# Reading a nanobody interface on a bacterial nucleotidyltransferase

The starting design is a 114-residue nanobody that lays all three CDRs against a nucleotidyltransferase from the Bacteroidota/Chlorobiota group. Every structure and outcome here is a computed prediction, with no experiment behind it.

Target sequence: MDKKYALNIAKRFSAEIKNIISAENVILFGSYAKGNYHKWSDIDIAIIVKNSNFDYFDIYKKLGAITLKLDTRIEPIIMDRTKDYSGFIESIKKEGIVIRS

Starting nanobody: QVQLVETGGGLVQPGGSLRLSCTASGFSISRFWMTWYRQAPGKQRELVAVIGRSGSSTNYTDSVRGRFTISRDNTKNMVYLQMNSLKPEDTAVYYCNVFGTNSWGQGTQVTVSS

Computed backbone of the complex, before any changes:
Amino acid sequence: MDKKYALNIAKRFSAEIKNIISAENVILFGSYAKGNYHKWSDIDIAIIVKNSNFDYFDIYKKLGAITLKLDTRIEPIIMDRTKDYSGFIESIKKEGIVIRS
Amino acid sequence: QVQLVETGGGLVQPGGSLRLSCTASGFSISRFWMTWYRQAPGKQRELVAVIGRSGSSTNYTDSVRGRFTISRDNTKNMVYLQMNSLKPEDTAVYYCNVFGTNSWGQGTQVTVSS
Repeated sequence: MDKKYALNIAKRFSAEIKNIISAENVILFGSYAKGNYHKWSDIDIAIIVKNSNFDYFDIYKKLGAITLKLDTRIEPIIMDRTKDYSGFIESIKKEGIVIRS
Repeated sequence: QVQLVETGGGLVQPGGSLRLSCTASGFSISRFWMTWYRQAPGKQRELVAVIGRSGSSTNYTDSVRGRFTISRDNTKNMVYLQMNSLKPEDTAVYYCNVFGTNSWGQGTQVTVSS
């Protein structure tokens, strides 16, 4: 498994979530984006939203079903761009690879 | 009903260690990124560490990187924060939470003082 595969999976994941959550950005980050992955590394995918006016637990349940369909190593994280995560969103944007929705 | 209960805080001297525990009830943590936050007197609550569902994806705020380790045990529905080389500036109430939510418990007090 390589970075090209992780990018393909991230693009497919981005397409699958369109009817579940209104993402402003979808970003591949973590070891696959940085190139320091190994074969059992998670595929970390940030889902940046304008607001979090949704049932968080229901959304994560639906995301889980998509990861079972595509690749169980996908680690989705929903991030509300209006909230303060101590620089985590900024780091993801700087080091990650933006996936078009 | 969703609850997160933090334990393991206390008074410790600079350079000491503490291990915080977070017990979740009313839901399974296995599908969520989990967090530790802290809030010192008169300061904003700040994110300290995050951990992905499998436990292998982690991130830390710069001031604790290399000293603190977040971990999880999904079978026990628990999250941990191992805090080493503690400093007076680590004094705060520590909270665990599901990443991205605003349901806060009582927290656990950590005081680093000589």

Numbering is sequential along each chain, not by an antibody scheme. In CDR1, Phe27 and Phe32 meet a helical patch around target Phe57, while Trp33 lies against the strand containing target Glu75, Pro76 and Ile77. CDR2 offers Arg53, Ser54, Ser56 and Ser57 to the target's acidic cluster of Asp42, Asp44 and Glu75. Binder Leu47, Val50, Asn59 and Phe99 gather around target Tyr85 and Phe88. Each trial modifies the best design so far, called the parent.

## Trial 1: Trp33→Val

Binder Trp33 rests against target Phe29, Glu75 and Ile77 and hydrogen-bonds to the Pro76 backbone. Carrying Trp33→Val, the nanobody is predicted to bind far less well than the parent. No reliable pose emerges, but valine presumably cannot span the surface an indole covers, and its side chain has no hydrogen-bond donor.

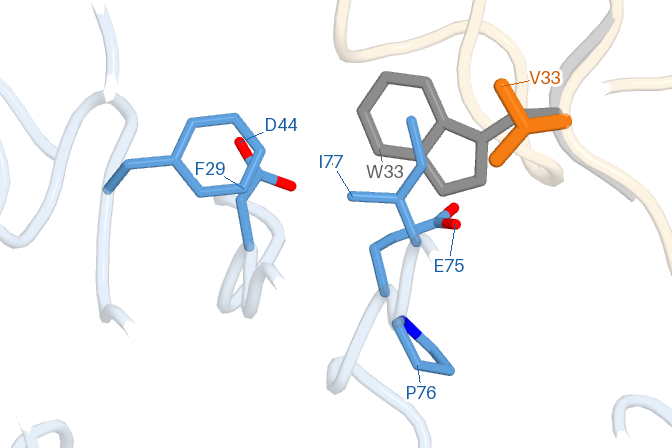
Trp33→Val overlaid on the parent's pose, with the old side chain gray, the new one orange, and target Phe29, Glu75, Pro76 and Ile77 blue. These views use one predicted model apiece and draw its polar contacts as dashes; the text follows the consensus of the predictions, so the two can differ.

## Trial 2: Trp33→Lys

Lysine puts a long, positively charged side chain where the indole meets target Phe29, Glu75 and Ile77. This variant shows much poorer predicted binding and cannot be placed with confidence. Despite the acids nearby, a flexible cation seems a poor substitute for a broad, flat ring.

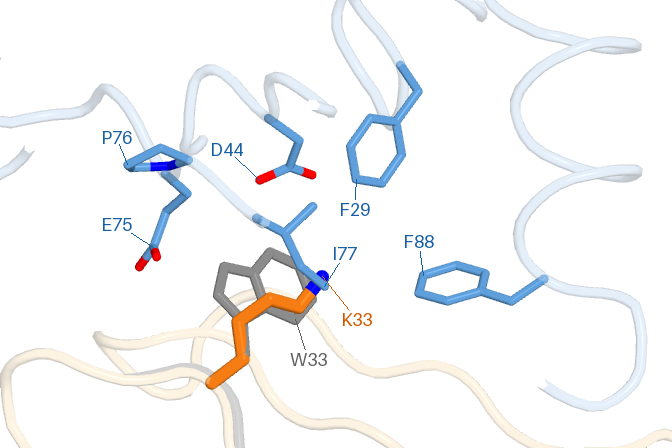
Trp33→Lys overlaid on the parent's pose, near target Phe29, Asp44, Glu75 and Ile77.

## Trial 3: Trp33→Phe

Phenylalanine keeps an aromatic ring at the position facing target Phe29 and Ile77. Modelled binding deteriorates sharply, again without a dependable pose. Aromaticity alone appears insufficient. All three replacements lose both the indole's shape and its NH, so either feature could be decisive.

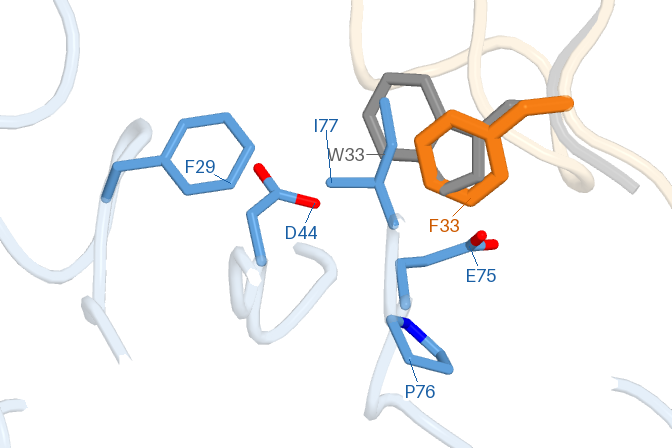
Trp33→Phe beside target Phe29, Glu75, Pro76 and Ile77.

## Trial 4: Arg31→Met

Arg31, in CDR1, only grazes target Tyr60. Given Arg31→Met, binding is expected to improve, and this variant becomes the parent. Met31 lies against target Lys61. A neutral side chain can probably settle along the lysine's hydrocarbon stem, whereas arginine would bring like charges together.

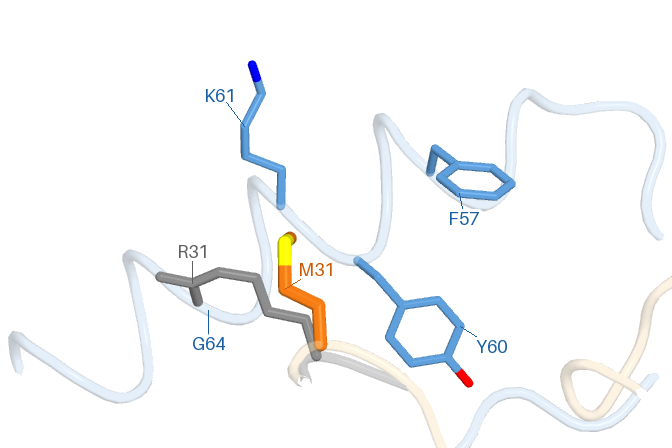
Arg31→Met beside target Phe57, Tyr60, Lys61 and Gly64.

## Trial 5: Phe32→Tyr

Binder Phe32 sits against target Phe57 and Tyr60. With tyrosine here, the nanobody is essentially unchanged in predicted binding, and the parent stays. Tyr32 keeps both aromatic partners, suggesting that the hydroxyl is tolerated but adds little. In CDR3, Val98 and Thr101 pick up target Phe57, while Gly100 loses its backbone hydrogen bond to target Lys83.

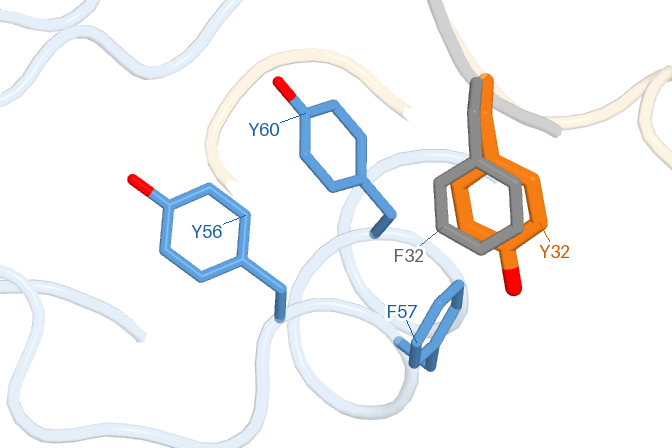
Phe32→Tyr with target Tyr56, Phe57 and Tyr60.

## Trial 6: Phe32→Asp + Gly52→Ala + Asn102→Tyr

In the parent, Phe32 contacts target Phe57 and Tyr60, Gly52 in CDR2 brushes target Glu75, and Asn102 in CDR3 just reaches target Lys83. The triple variant shows far poorer computed binding and has no trustworthy pose. A carboxylate against the aromatic patch is a plausible cause, as is crowding by Ala52, but the three effects cannot be separated.

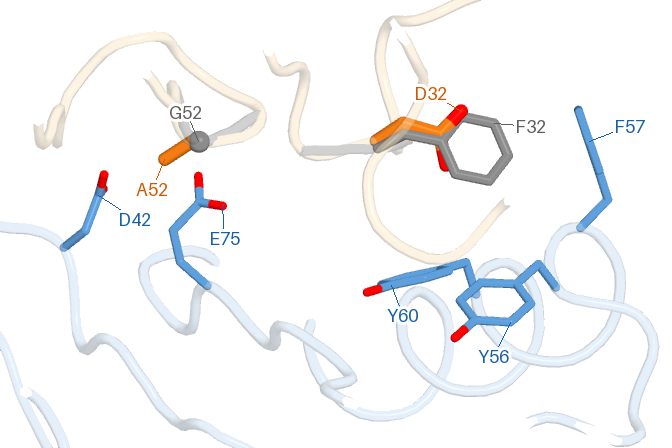
Phe32→Asp and Gly52→Ala overlaid on the parent's pose, with target Asp42, Phe57, Tyr60 and Glu75.

## Trial 7: Met31→Arg + Gly52→Arg + Thr101→Gly

Binder Met31 leans on target Lys61, Gly52 lies at the edge of target Glu75, and Thr101 touches target Tyr56. After these mutations, predicted binding deteriorates.

Arg31 and Gly101 make only glancing contacts, while Arg52 forms salt bridges with target Asp42, Asp44 and Glu75. The nanobody shifts: Trp33 and Leu47 lose their hydrogen bonds to target Pro76 and Ser86, respectively, and Val50 leaves target Phe88. New contacts from Trp33 to target Glu75 and Phe88, and from Val98 to target Phe57, apparently do not compensate. This trial alone cannot apportion the loss.

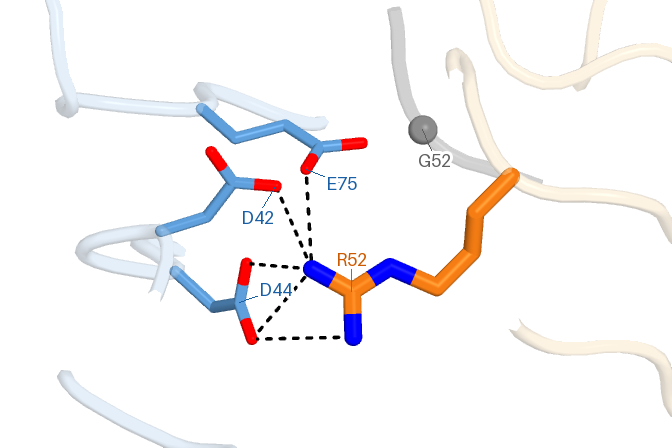
Gly52→Arg among target Asp42, Asp44 and Glu75.

## Trial 8: Phe99→Val

Phe99, in CDR3, nestles among target Ile77, Met79, Tyr85 and Phe88. With valine in its place, the expectation is diminished binding. Val99 reaches only target Ile77, so it probably leaves much of this hydrophobic pocket unfilled.

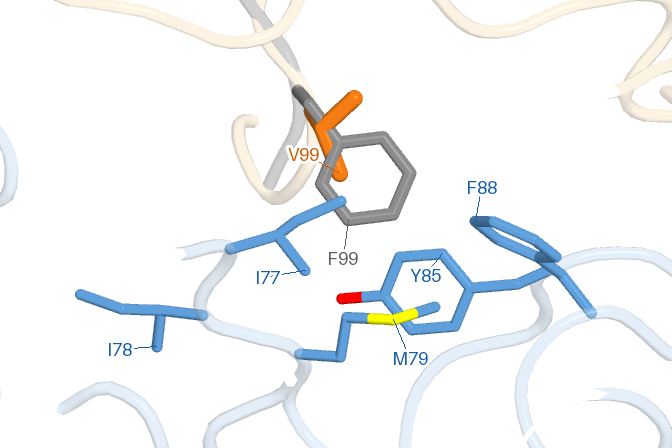
Phe99→Val with target Ile77, Met79, Tyr85 and Phe88.

## Trial 9: Gly100→Asn

In the current parent, the Gly100 backbone hydrogen-bonds to target Tyr56 and Lys83. Carrying Gly100→Asn, the nanobody is severely impaired in modelled binding. Asn100 contacts target Asp80 and bonds to the backbones of Asp80 and Lys83, but binder Leu47 and Phe99 both lose target Tyr85. Accommodating a side chain here seems to disturb packing worth more than the new polar contacts.

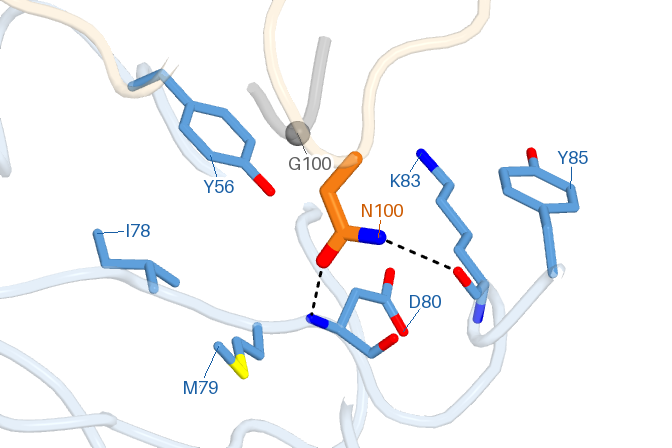
Gly100→Asn with target Tyr56, Asp80, Lys83 and Tyr85.

## Trial 10: Gly52→Arg

Binder Gly52, which skims target Glu75, now becomes arginine with no accompanying mutation. The variant shows much poorer predicted binding.

Arg52 again pairs with target Asp42, Asp44 and Glu75, and the same rearrangement follows. Binder Trp33 trades its bond to target Pro76 for contacts with Glu75 and Phe88, Leu47 loses its bond to target Ser86, and Val50 loses target Phe88. Arginine alone is therefore enough to cause these changes. Its charge suits the site, but its bulk probably does not, and salt bridges must also repay the cost of shedding water.

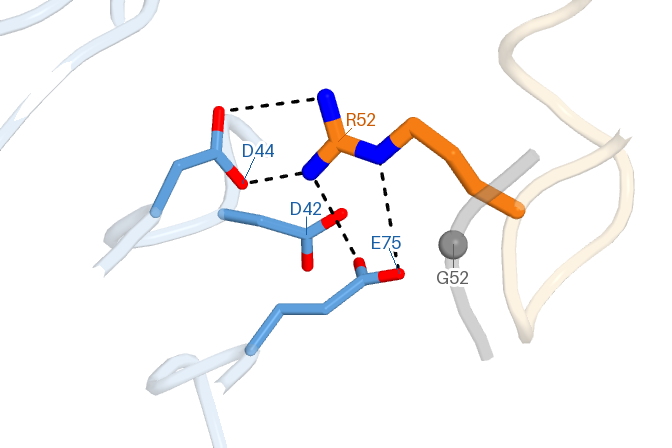
Gly52→Arg as a single mutation, with target Asp42, Asp44 and Glu75.

## Trial 11: Asn59→His

Asn59, at the end of CDR2, lies against target Phe88. After Asn59→His, computed binding improves, and the mutation joins Met31 in the parent. His59 has the same partner, and binder Trp33 gains packing against target Pro76. An imidazole may complement the phenyl ring better than an amide does, although the contacts change too little to be sure.

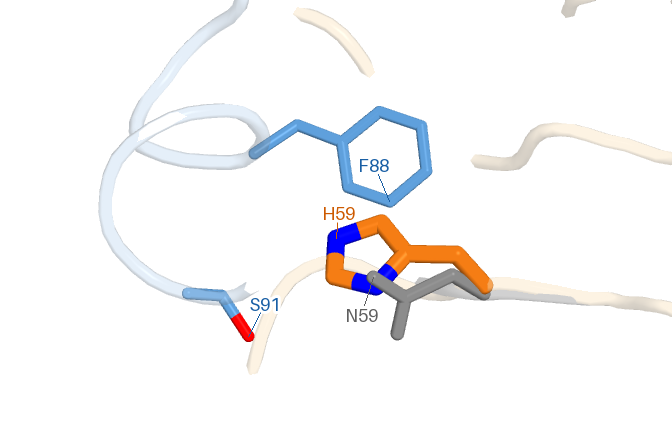
Asn59→His beside target Phe88 and Ser91.

## Trial 12: Phe27→Val + Val50→Tyr + Arg53→Leu

Binder Phe27 touches target Phe57, and Val50 touches target Phe88. Arg53 hydrogen-bonds to the target Ile74 backbone and holds Glu75 through both a salt bridge and a backbone hydrogen bond. Given all three mutations, binding is expected to be greatly diminished.

Val27 makes no lasting contact, and Leu53 keeps the backbone bond and lies against target Glu75 but gives up arginine's other interactions. Tyr50 reaches target Ile77 and Phe88, while binder Leu47 and Phe99 lose target Tyr85. Crowding by the tyrosine and loss of the Phe27 ring are both plausible causes, though neither is tested alone.

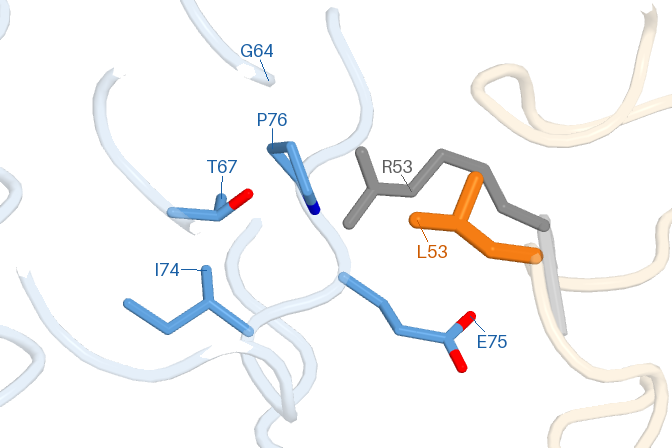
Arg53→Leu with target Thr67, Ile74, Glu75 and Pro76.

## Trial 13: Val50→Ala + Arg53→Leu + Phe99→Trp

Binder Val50 and Phe99 share target Phe88, with Phe99 also touching Ile77, Met79 and Tyr85, while Arg53 engages target Ile74 and Glu75. Carrying these mutations, the nanobody is predicted to bind better than the parent, and all three go forward.

Trp99 keeps the pocket contacts and adds a hydrogen bond to the target Ile78 backbone. Ala50 scarcely reaches target Phe88, and Leu53 rests on target Glu75 with its backbone bond intact. Elsewhere, binder His59 bonds to the target Ser86 backbone, Val98 meets target Phe57, and Trp33 exchanges packing on target Glu75 and Pro76 for Phe88. The new indole is an attractive explanation, but it is not isolated. The Arg53 salt bridge, at least, looks dispensable in this setting.

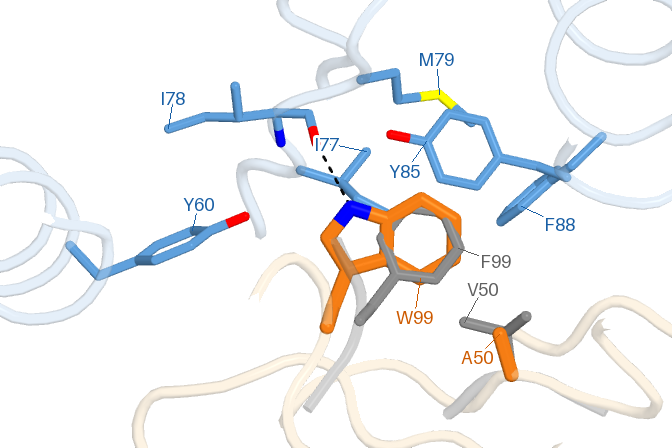
Phe99→Trp and Val50→Ala with target Ile77, Ile78, Met79, Tyr85 and Phe88.

## Trial 14: Leu53→Met

Binder Leu53 contacts target Glu75 through packing and a backbone hydrogen bond. The methionine variant shows about the same predicted binding, so leucine stays. Met53 keeps both interactions and extends to target Tyr60 and Pro76. The extra contact may be offset by the cost of ordering a more flexible side chain.

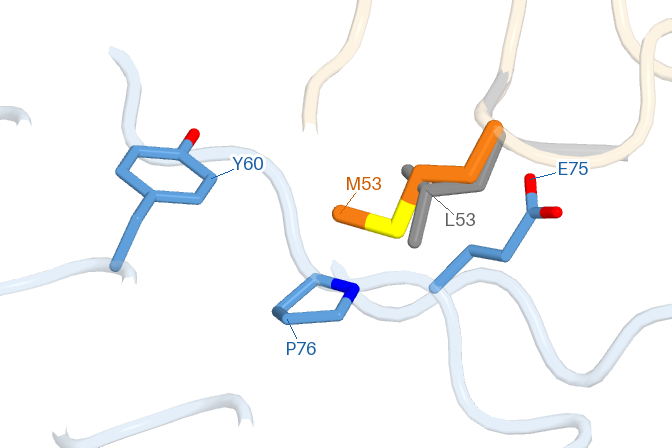
Leu53→Met with target Tyr60, Glu75 and Pro76.

## Trial 15: Ala50→Val

Binder Ala50 has only marginal contact with target Phe88. After valine is restored, modelled binding remains comparable, and the parent keeps alanine. Val50 regains target Phe88, while binder Trp33 leaves that ring and contacts target Asp44 and Glu75, apparently an even exchange. The gain in trial 13 thus probably comes from Trp99, Leu53 or both.

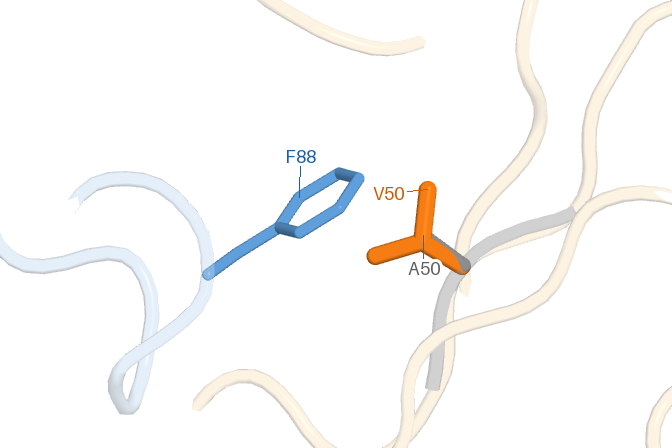
Ala50→Val beside target Phe88.

## Trial 16: Gly52→Glu

Binder Gly52 still sits just within reach of target Glu75. Given Gly52→Glu, far weaker binding is expected, and no convincing pose is found. Repulsion from the acidic cluster is likely, but since arginine also fares badly, lack of room may be the shared problem.

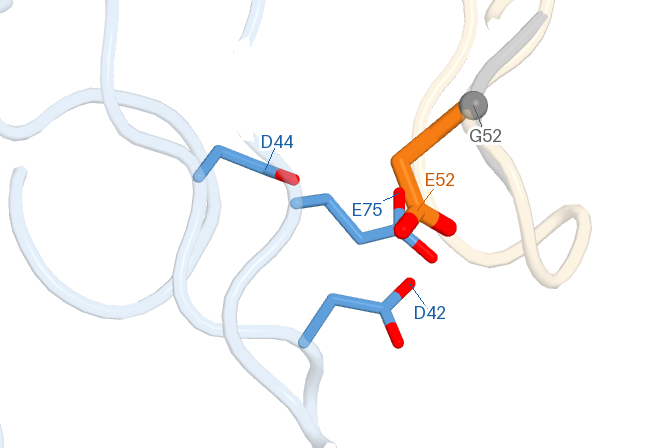
Gly52→Glu overlaid on the parent's pose, with target Asp42, Asp44 and Glu75.

## What this target wants from a binder

The best design is that of trial 13, which carries Arg31→Met + Val50→Ala + Arg53→Leu + Asn59→His + Phe99→Trp. Its interface is confidently modelled, and its predicted binding is far better than that of the starting design.

Final nanobody: QVQLVETGGGLVQPGGSLRLSCTASGFSISMFWMTWYRQAPGKQRELVAAIGLSGSSTHYTDSVRGRFTISRDNTKNMVYLQMNSLKPEDTAVYYCNVWGTNSWGQGTQVTVSS

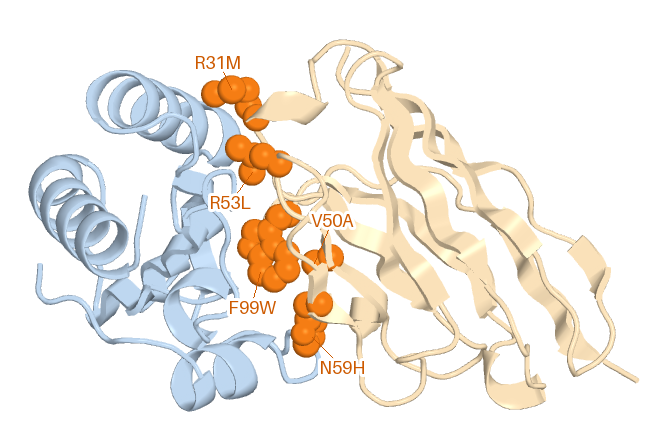
The final complex, with the target pale blue, the nanobody pale orange and side chains that differ from the start as orange spheres.

The predictions favor large aromatics at binder positions 33 and 99, where tryptophans can both cover target Ile77 and hydrogen-bond to the neighboring backbone. Position 33 accepts none of valine, lysine or phenylalanine, while position 99 accommodates phenylalanine or tryptophan but suffers with valine. Around this core, they favor histidine at 59 against target Phe88, methionine over arginine at 31 beside target Lys61, and phenylalanine or tyrosine at 32 against target Phe57 and Tyr60.

At the acidic cluster, the preferred arrangement keeps glycine at binder position 52, with Ser54, Ser56 and Ser57, never varied here, supplying hydrogen bonds. Position 53 can be leucine or methionine, and position 50 alanine or valine. The predictions argue against bulky residues of either charge at 52 and against asparagine in place of Gly100. They also suggest distrusting any new salt bridge or hydrogen bond that loosens the binder's hold on target Pro76, Tyr85 or Ser86.